A phenylalanine sits in a loop of this target, a bacterial AraC family transcriptional regulator. The site around it also takes in the first few residues of the chain and a helical stretch bearing several lysines.

The target sequence is: MNKQWTIDTIKEFVEKNSDSKLLTTEYHGFSQKLLLECECGNKFEKSFTKFKNKNQRKCEVCQPLKEAR

The starting design, a minibinder of 79 residues, is: HSPAARLAALAREERRLERQLDRIMNQWLNIVTNIRAAGSGGAAKRMIRRVNRIYIRLSNAIDEKVDRVAARMRRIRAA

The structures and binding outcomes here are all predictions, with no experimental affinity data behind them.

At the start, the binder's first helix runs from the target's Phe30 and Ser31 to its Lys3, Gln4 and Trp5. The second helix meets the target's Thr49, Lys50 and Asn53. Every replacement is in the binder, and each design is made from, and compared with, the best design so far.

Is the binder weaker or stronger with L21K + N26L? Far weaker, by prediction. In the first helix, Leu21 originally rests against the target's Phe30, and Asn26 hydrogen bonds to the backbone of the target's Trp5. The new design cannot be placed reliably. A charge beside the ring and a side chain unable to hydrogen bond are both plausible causes.

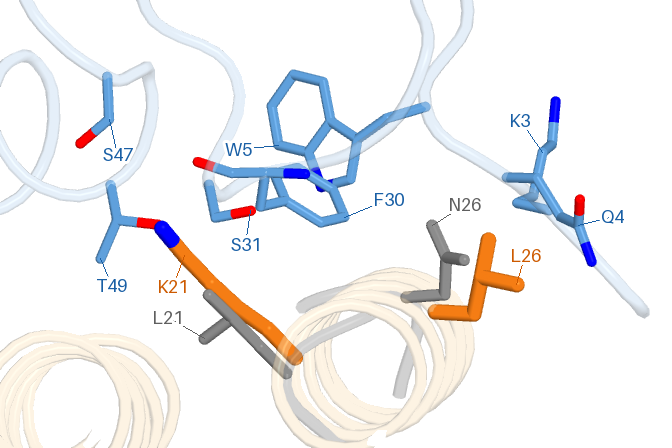
L21K + N26L is overlaid on the earlier pose near target Gln4, Trp5 and Phe30, with old side chains gray, new ones orange and target residues blue. Dashes in these pictures mark polar contacts in a single prediction; the text goes by what most predictions agree on, which may be fewer bonds.

Does the binder bind better with E64D? No, predicted binding is about the same. Glu64, in the second helix, only grazes the target's Lys54. The shorter aspartate forms a salt bridge with that lysine, which the binder's Asn60 now also touches. These contacts bring no evident benefit, so the starting design stays.

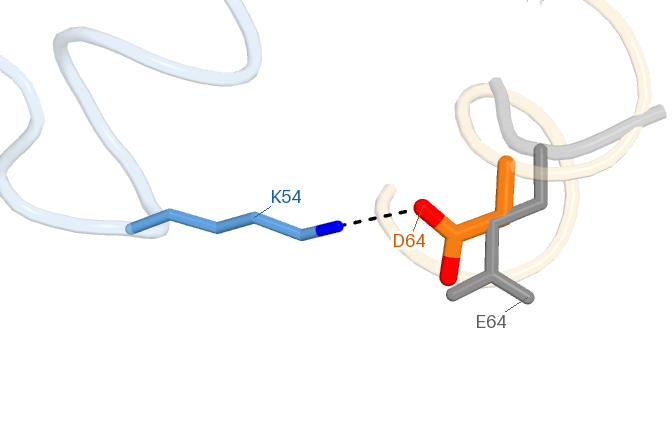
E64D is shown beside target Lys54.

Is E18Y + D22P beneficial, detrimental or neutral? Severely detrimental, as computed. Beforehand, Glu18 hydrogen bonds to the target's Ser31 and Asp22 lies against the target's Phe30. No trustworthy arrangement emerges afterward. Proline may distort the first helix, though the bulky tyrosine could contribute too.

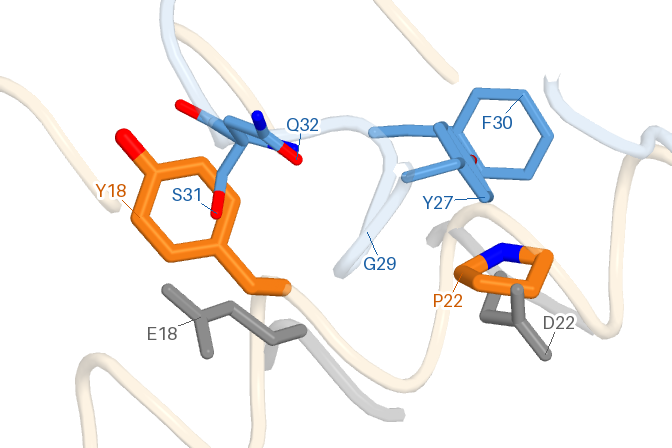
E18Y + D22P is overlaid on the earlier pose near target Gly29, Phe30 and Ser31.

Does E18H + D67Y do anything to binding at all? Yes, it is predicted to weaken it. The pair removes the glutamate that bonds to the target's Ser31 and a second-helix aspartate that pairs with the target's Lys50. The new contacts are uncertain, and losing either acid could be responsible.

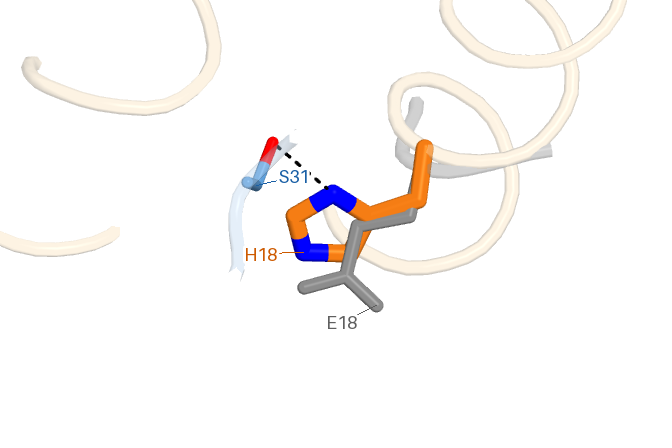
E18H is shown beside target Ser31.

Is the binder weaker or stronger with W28R? Much weaker, the prediction says. Trp28, in the first helix, leans on the target's Trp5 and Lys52. With arginine, the binder's placement is unresolved. One reasonable inference is that a positive side chain is unwelcome so near that lysine.

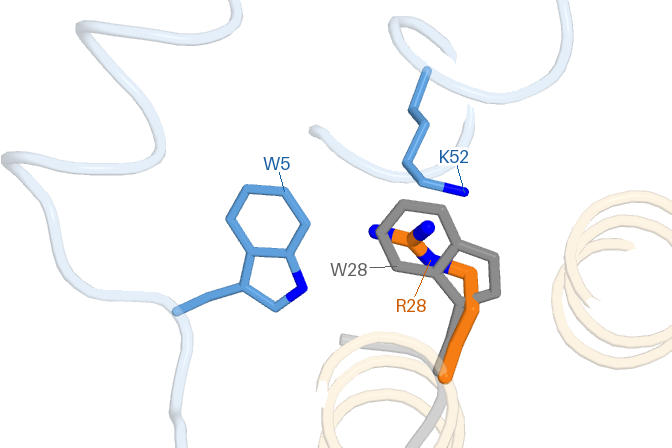
W28R is overlaid on the earlier pose beside target Trp5 and Lys52.

Does N26F make the binder bind better? No, it is expected to bind worse. Asn26 touches the target's Gln4 while bonding to the backbone of the target's Trp5. Phenylalanine's side chain cannot make that bond, which may explain the decline, although the new geometry is too uncertain to confirm it.

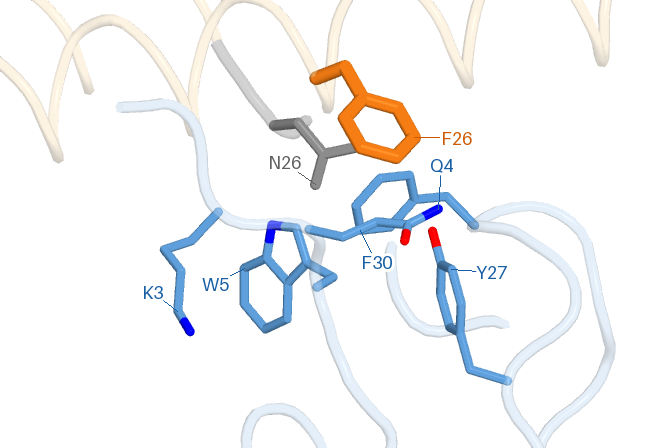
N26F is shown near target Lys3, Gln4 and Trp5.

Which label fits L21G: beneficial, detrimental or neutral? Beneficial, by a large predicted margin. Glycine gives up nearly all of leucine's contact with the target's Phe30, but its neighbors gain. The binder's Glu18 now meets Phe30, and its Asp22 touches the target's Gly29 and hydrogen bonds to the Phe30 backbone. Removing bulk seems to let the first helix settle against the loop. This becomes the best design so far.

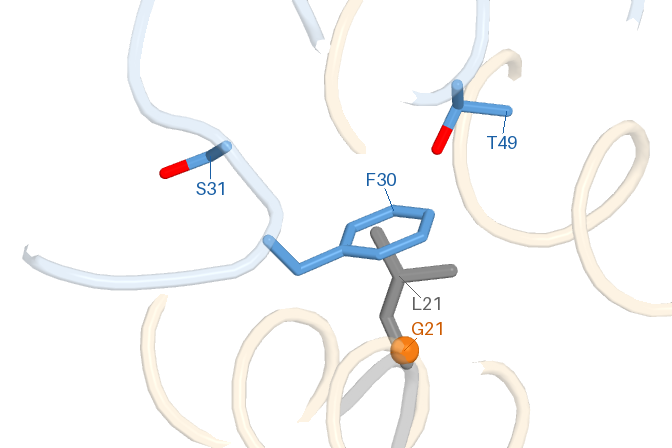
L21G is shown with target Phe30, Ser31 and Thr49.

Does D63N + E64F affect binding at all? Yes, it weakens predicted binding. In the best design so far, Asp63 and Glu64 form salt bridges with the target's Lys50 and Lys54, respectively. Asn63 hydrogen bonds to the target's Thr49 instead, and Phe64 finds no lasting partner. Lost charge pairing is a likely cause, though the two replacements cannot be separated.

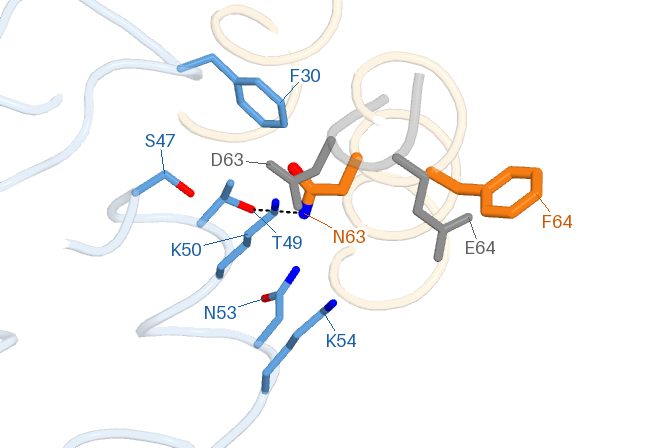
D63N + E64F is shown with target Thr49, Lys50 and Lys54.

Is the binder weaker or stronger with V66E? Far weaker, as modelled. Val66, in the second helix, gives the target's Phe30 a nonpolar surface to lie against. The glutamate design has no dependable bound structure, and a charged group probably suits that ring poorly.

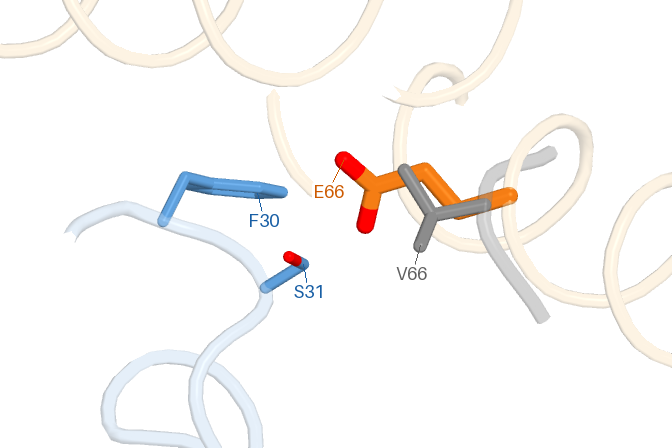
V66E is overlaid on the earlier pose beside target Phe30 and Ser31.

Does the binder bind better with E18D + D22V? Yes, predicted binding is better. Asp18 keeps glutamate's hydrogen bond to the target's Ser31 and adds bonds to the target backbone at Phe30 and Ser31. Val22 still touches the target's Gly29 and Phe30 but loses aspartate's backbone bond. The shorter acid at position 18 may fit the loop more neatly. Both replacements are carried forward.

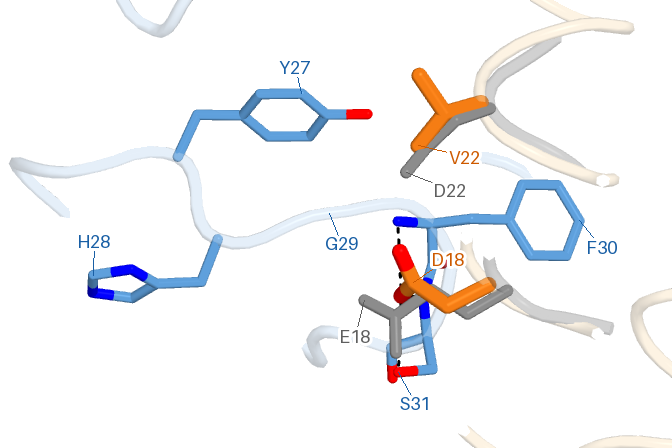
E18D + D22V is shown with target Gly29, Phe30 and Ser31.

Is V22D beneficial, detrimental or neutral? Neutral, by prediction. Aspartate covers the same target residues as valine and adds hydrogen bonds to the target's Tyr27 and Phe30 backbone, perhaps only repaying the cost of shedding water. Val22 stays, but the tie suggests that E18D supplies the preceding gain.

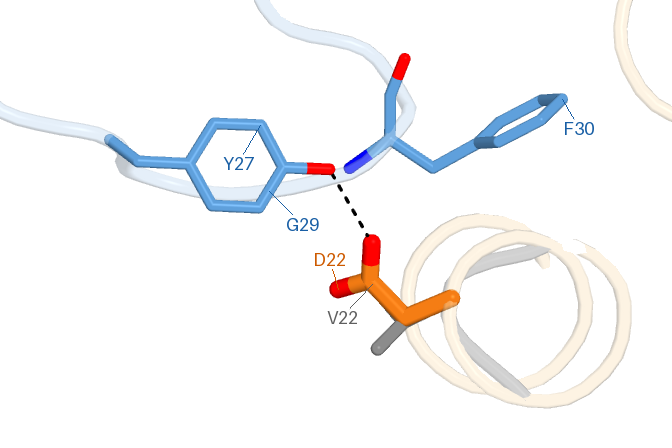
V22D is shown with target Tyr27, Gly29 and Phe30.

Does G21F + N30Q do anything to binding? Yes, it sharply weakens computed binding. Phe21 presses on the target's Phe30, while the binder's Asp18 loses its packing there and its Met25 loses a backbone hydrogen bond to the target's Trp5. Farther along the first helix, Asn30 bonds to the backbone of the target's Lys3, whereas Gln30 holds no stable contact. Crowding and the lost bonds may both matter.

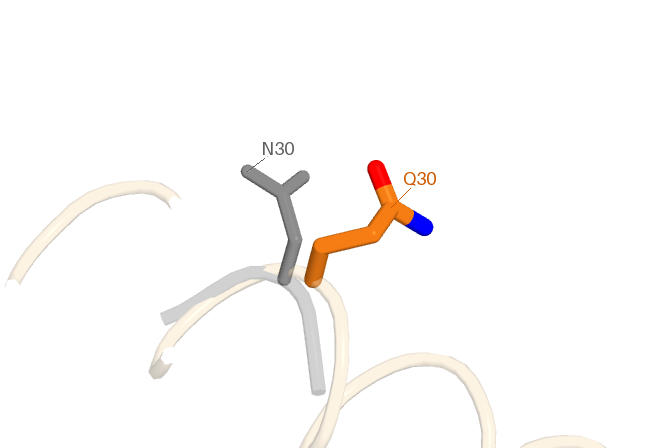
N30Q is shown with the old binder overlaid on the new pose and no target residue near enough to draw.

Is the binder weaker or stronger with V22D + W28Q? Stronger, the prediction says. Asp22 again bonds to the target's Tyr27 and Phe30 backbone. Gln28 gives up tryptophan's contact with the target's Trp5 and only brushes its Lys52. Since V22D alone is neutral, the gain points to W28Q, alone or in combination, though the contacts do not explain why. This is now the best design so far.

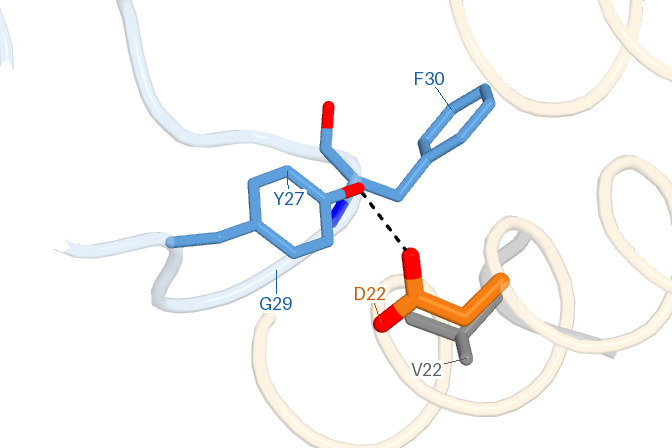
V22D is shown beside target Tyr27, Gly29 and Phe30.

Does N26A + D63Q improve binding? No, modelled binding is worse. Ala26 still touches the target's Gln4 but lacks the bond to its Trp5 backbone. Gln63 trades the salt bridge with the target's Lys50 for a hydrogen bond to its Ser47. Either lost polar interaction could account for the result.

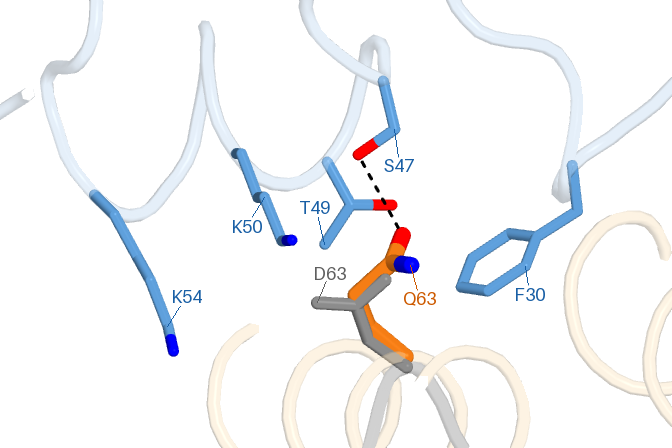
D63Q is shown with target Phe30, Ser47, Thr49 and Lys50.

Which label fits G21L + I56L: beneficial, detrimental or neutral? Strongly detrimental, as predicted. Leu56, in the second helix, touches the target's Asn53 just as isoleucine does. Leu21 reaches the target's Phe30 and Thr49, but the binder's Asp22 loses its bond to the Phe30 backbone and its Ile62 loses contact with that residue. Given the earlier L21G result, bulk at position 21 is the likelier cause.

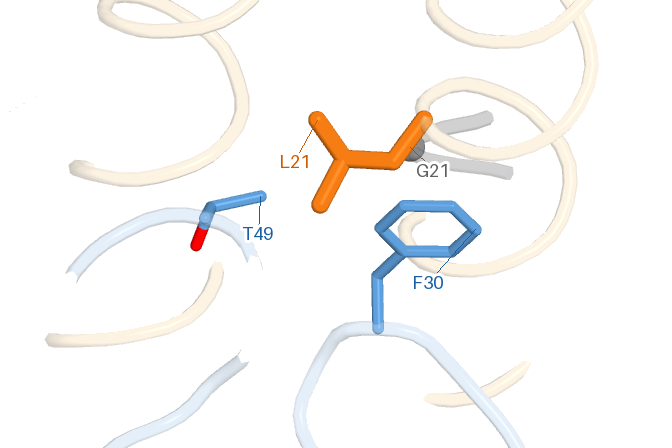
G21L is shown with target Phe30 and Thr49.

Does L29F change binding at all? Not really, it is predicted to be neutral. Leu29, in the first helix, lies across the target's Lys3, Gln4 and Trp5. Phenylalanine keeps those contacts and also reaches the target's Thr9. There appears to be room for a ring but little reward, so Leu29 stays.

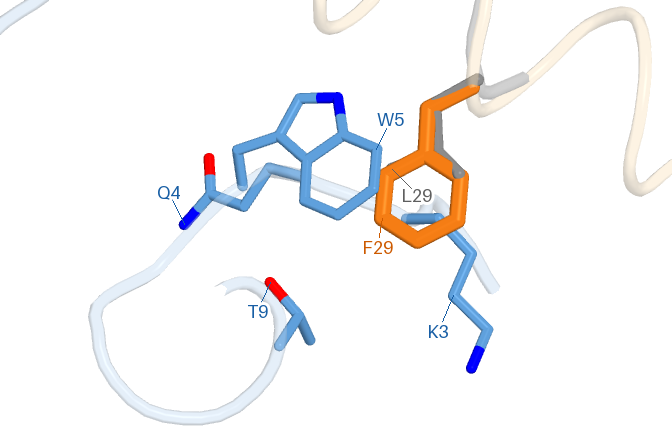
L29F is shown with target Lys3, Gln4, Trp5 and Thr9.

Is the binder weaker or stronger with N26H + L29D? Far weaker, by computation. Both original residues hold the start of the target chain, Asn26 by bonding to its backbone and Leu29 by packing. The new complex is too uncertain to inspect, but histidine may miss the bond, and aspartate is a poor substitute for a nonpolar surface.

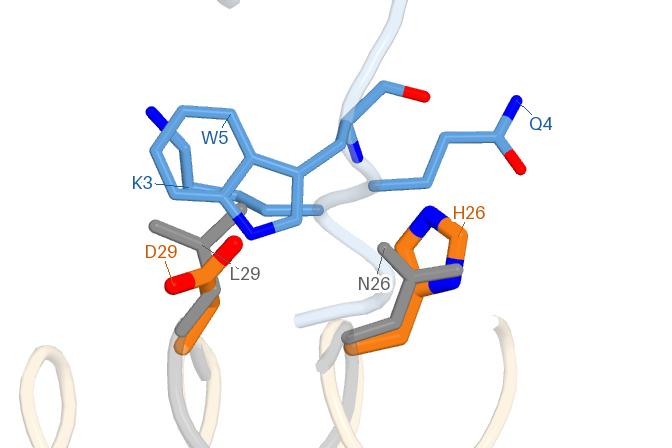
N26H + L29D is overlaid on the earlier pose near target Lys3, Gln4 and Trp5.

Does the binder bind better with D63N + E64P? No, it is expected to bind worse. Asn63 keeps contact with the target's Phe30 but loses its Thr49 and Lys50, salt bridge included. Position 64 has no consistent partner before or after, though proline could disturb the second helix. The missing charge is therefore only one candidate explanation.

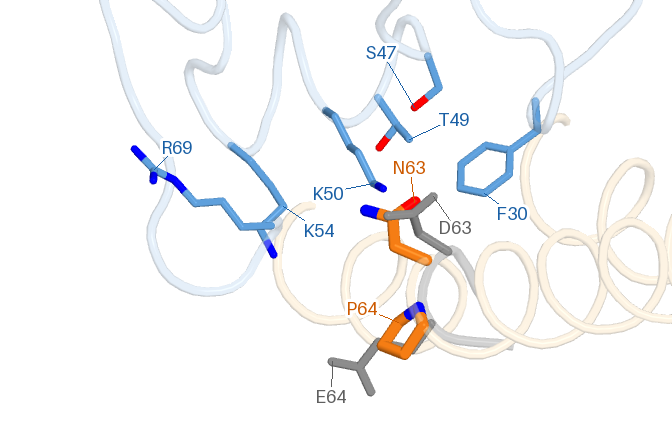
D63N + E64P is shown with target Phe30, Thr49, Lys50 and Lys54.

Is G21K + M25Q beneficial, detrimental or neutral? Highly detrimental, in the prediction. Met25, in the first helix, nestles among the target's Phe30, Phe48 and Thr49, while Gly21 leaves space beside the loop. No reliable placement is found for the new design. Lysine plausibly crowds that space, and glutamine may be too polar for the aromatic patch.

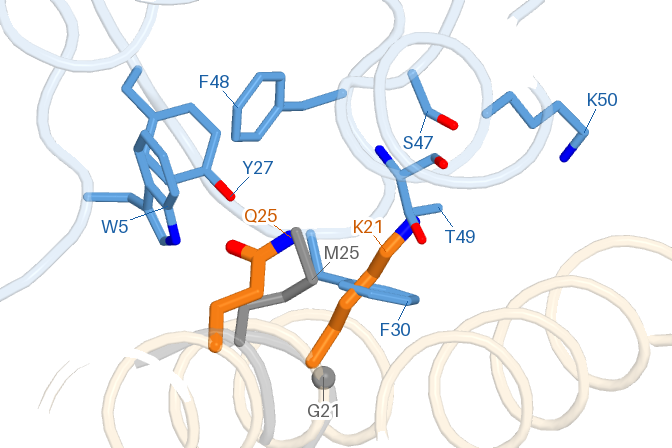
G21K + M25Q is overlaid on the earlier pose near target Trp5, Phe30, Phe48 and Thr49.

The best design overall is the one made with V22D + W28Q. It differs from the start by E18D + L21G + W28Q and is predicted to bind far better.

Its sequence is: HSPAARLAALAREERRLDRQGDRIMNQQLNIVTNIRAAGSGGAAKRMIRRVNRIYIRLSNAIDEKVDRVAARMRRIRAA

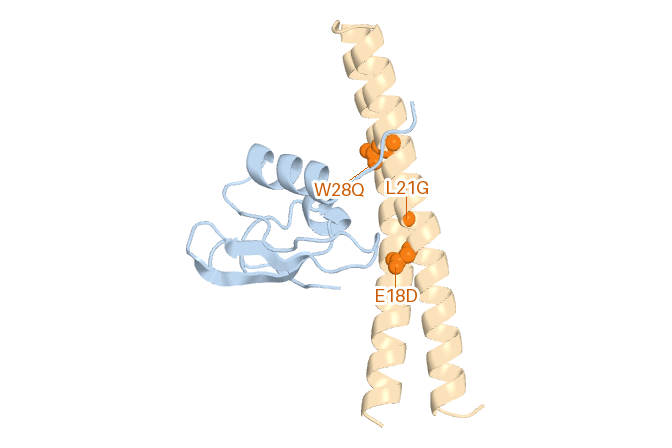
The whole final complex is shown with the target pale blue, the binder pale orange and the side chains that differ from the start as orange spheres.

The predictions favor a binder that makes room for the target's Phe30 and surrounds it with nonpolar side chains. In the binder, that means glycine at position 21, with Met25, Ile62 and Val66 supplying the packing. A short acid at position 18 suits the target's Ser31, while position 22 accepts aspartate or valine.

On either side, the predictions favor specific polar partners. The binder's Asn26 and Asn30 bond to the backbone near the start of the target chain, with leucine or phenylalanine at position 29 packing alongside. Its Asp63 and Asp67 pair with the target's Lys50, and glutamine is the preferred residue tried at position 28. Support for positions 25, 30, 63 and 67 comes from paired replacements, and for position 62 from contacts alone, so it is less certain.

The choices to avoid, by these predictions, are bulk at binder position 21, arginine at 28, glutamate at 66, loss of the backbone-binding asparagines or the acids facing the target's Lys50, and probably proline within either helix.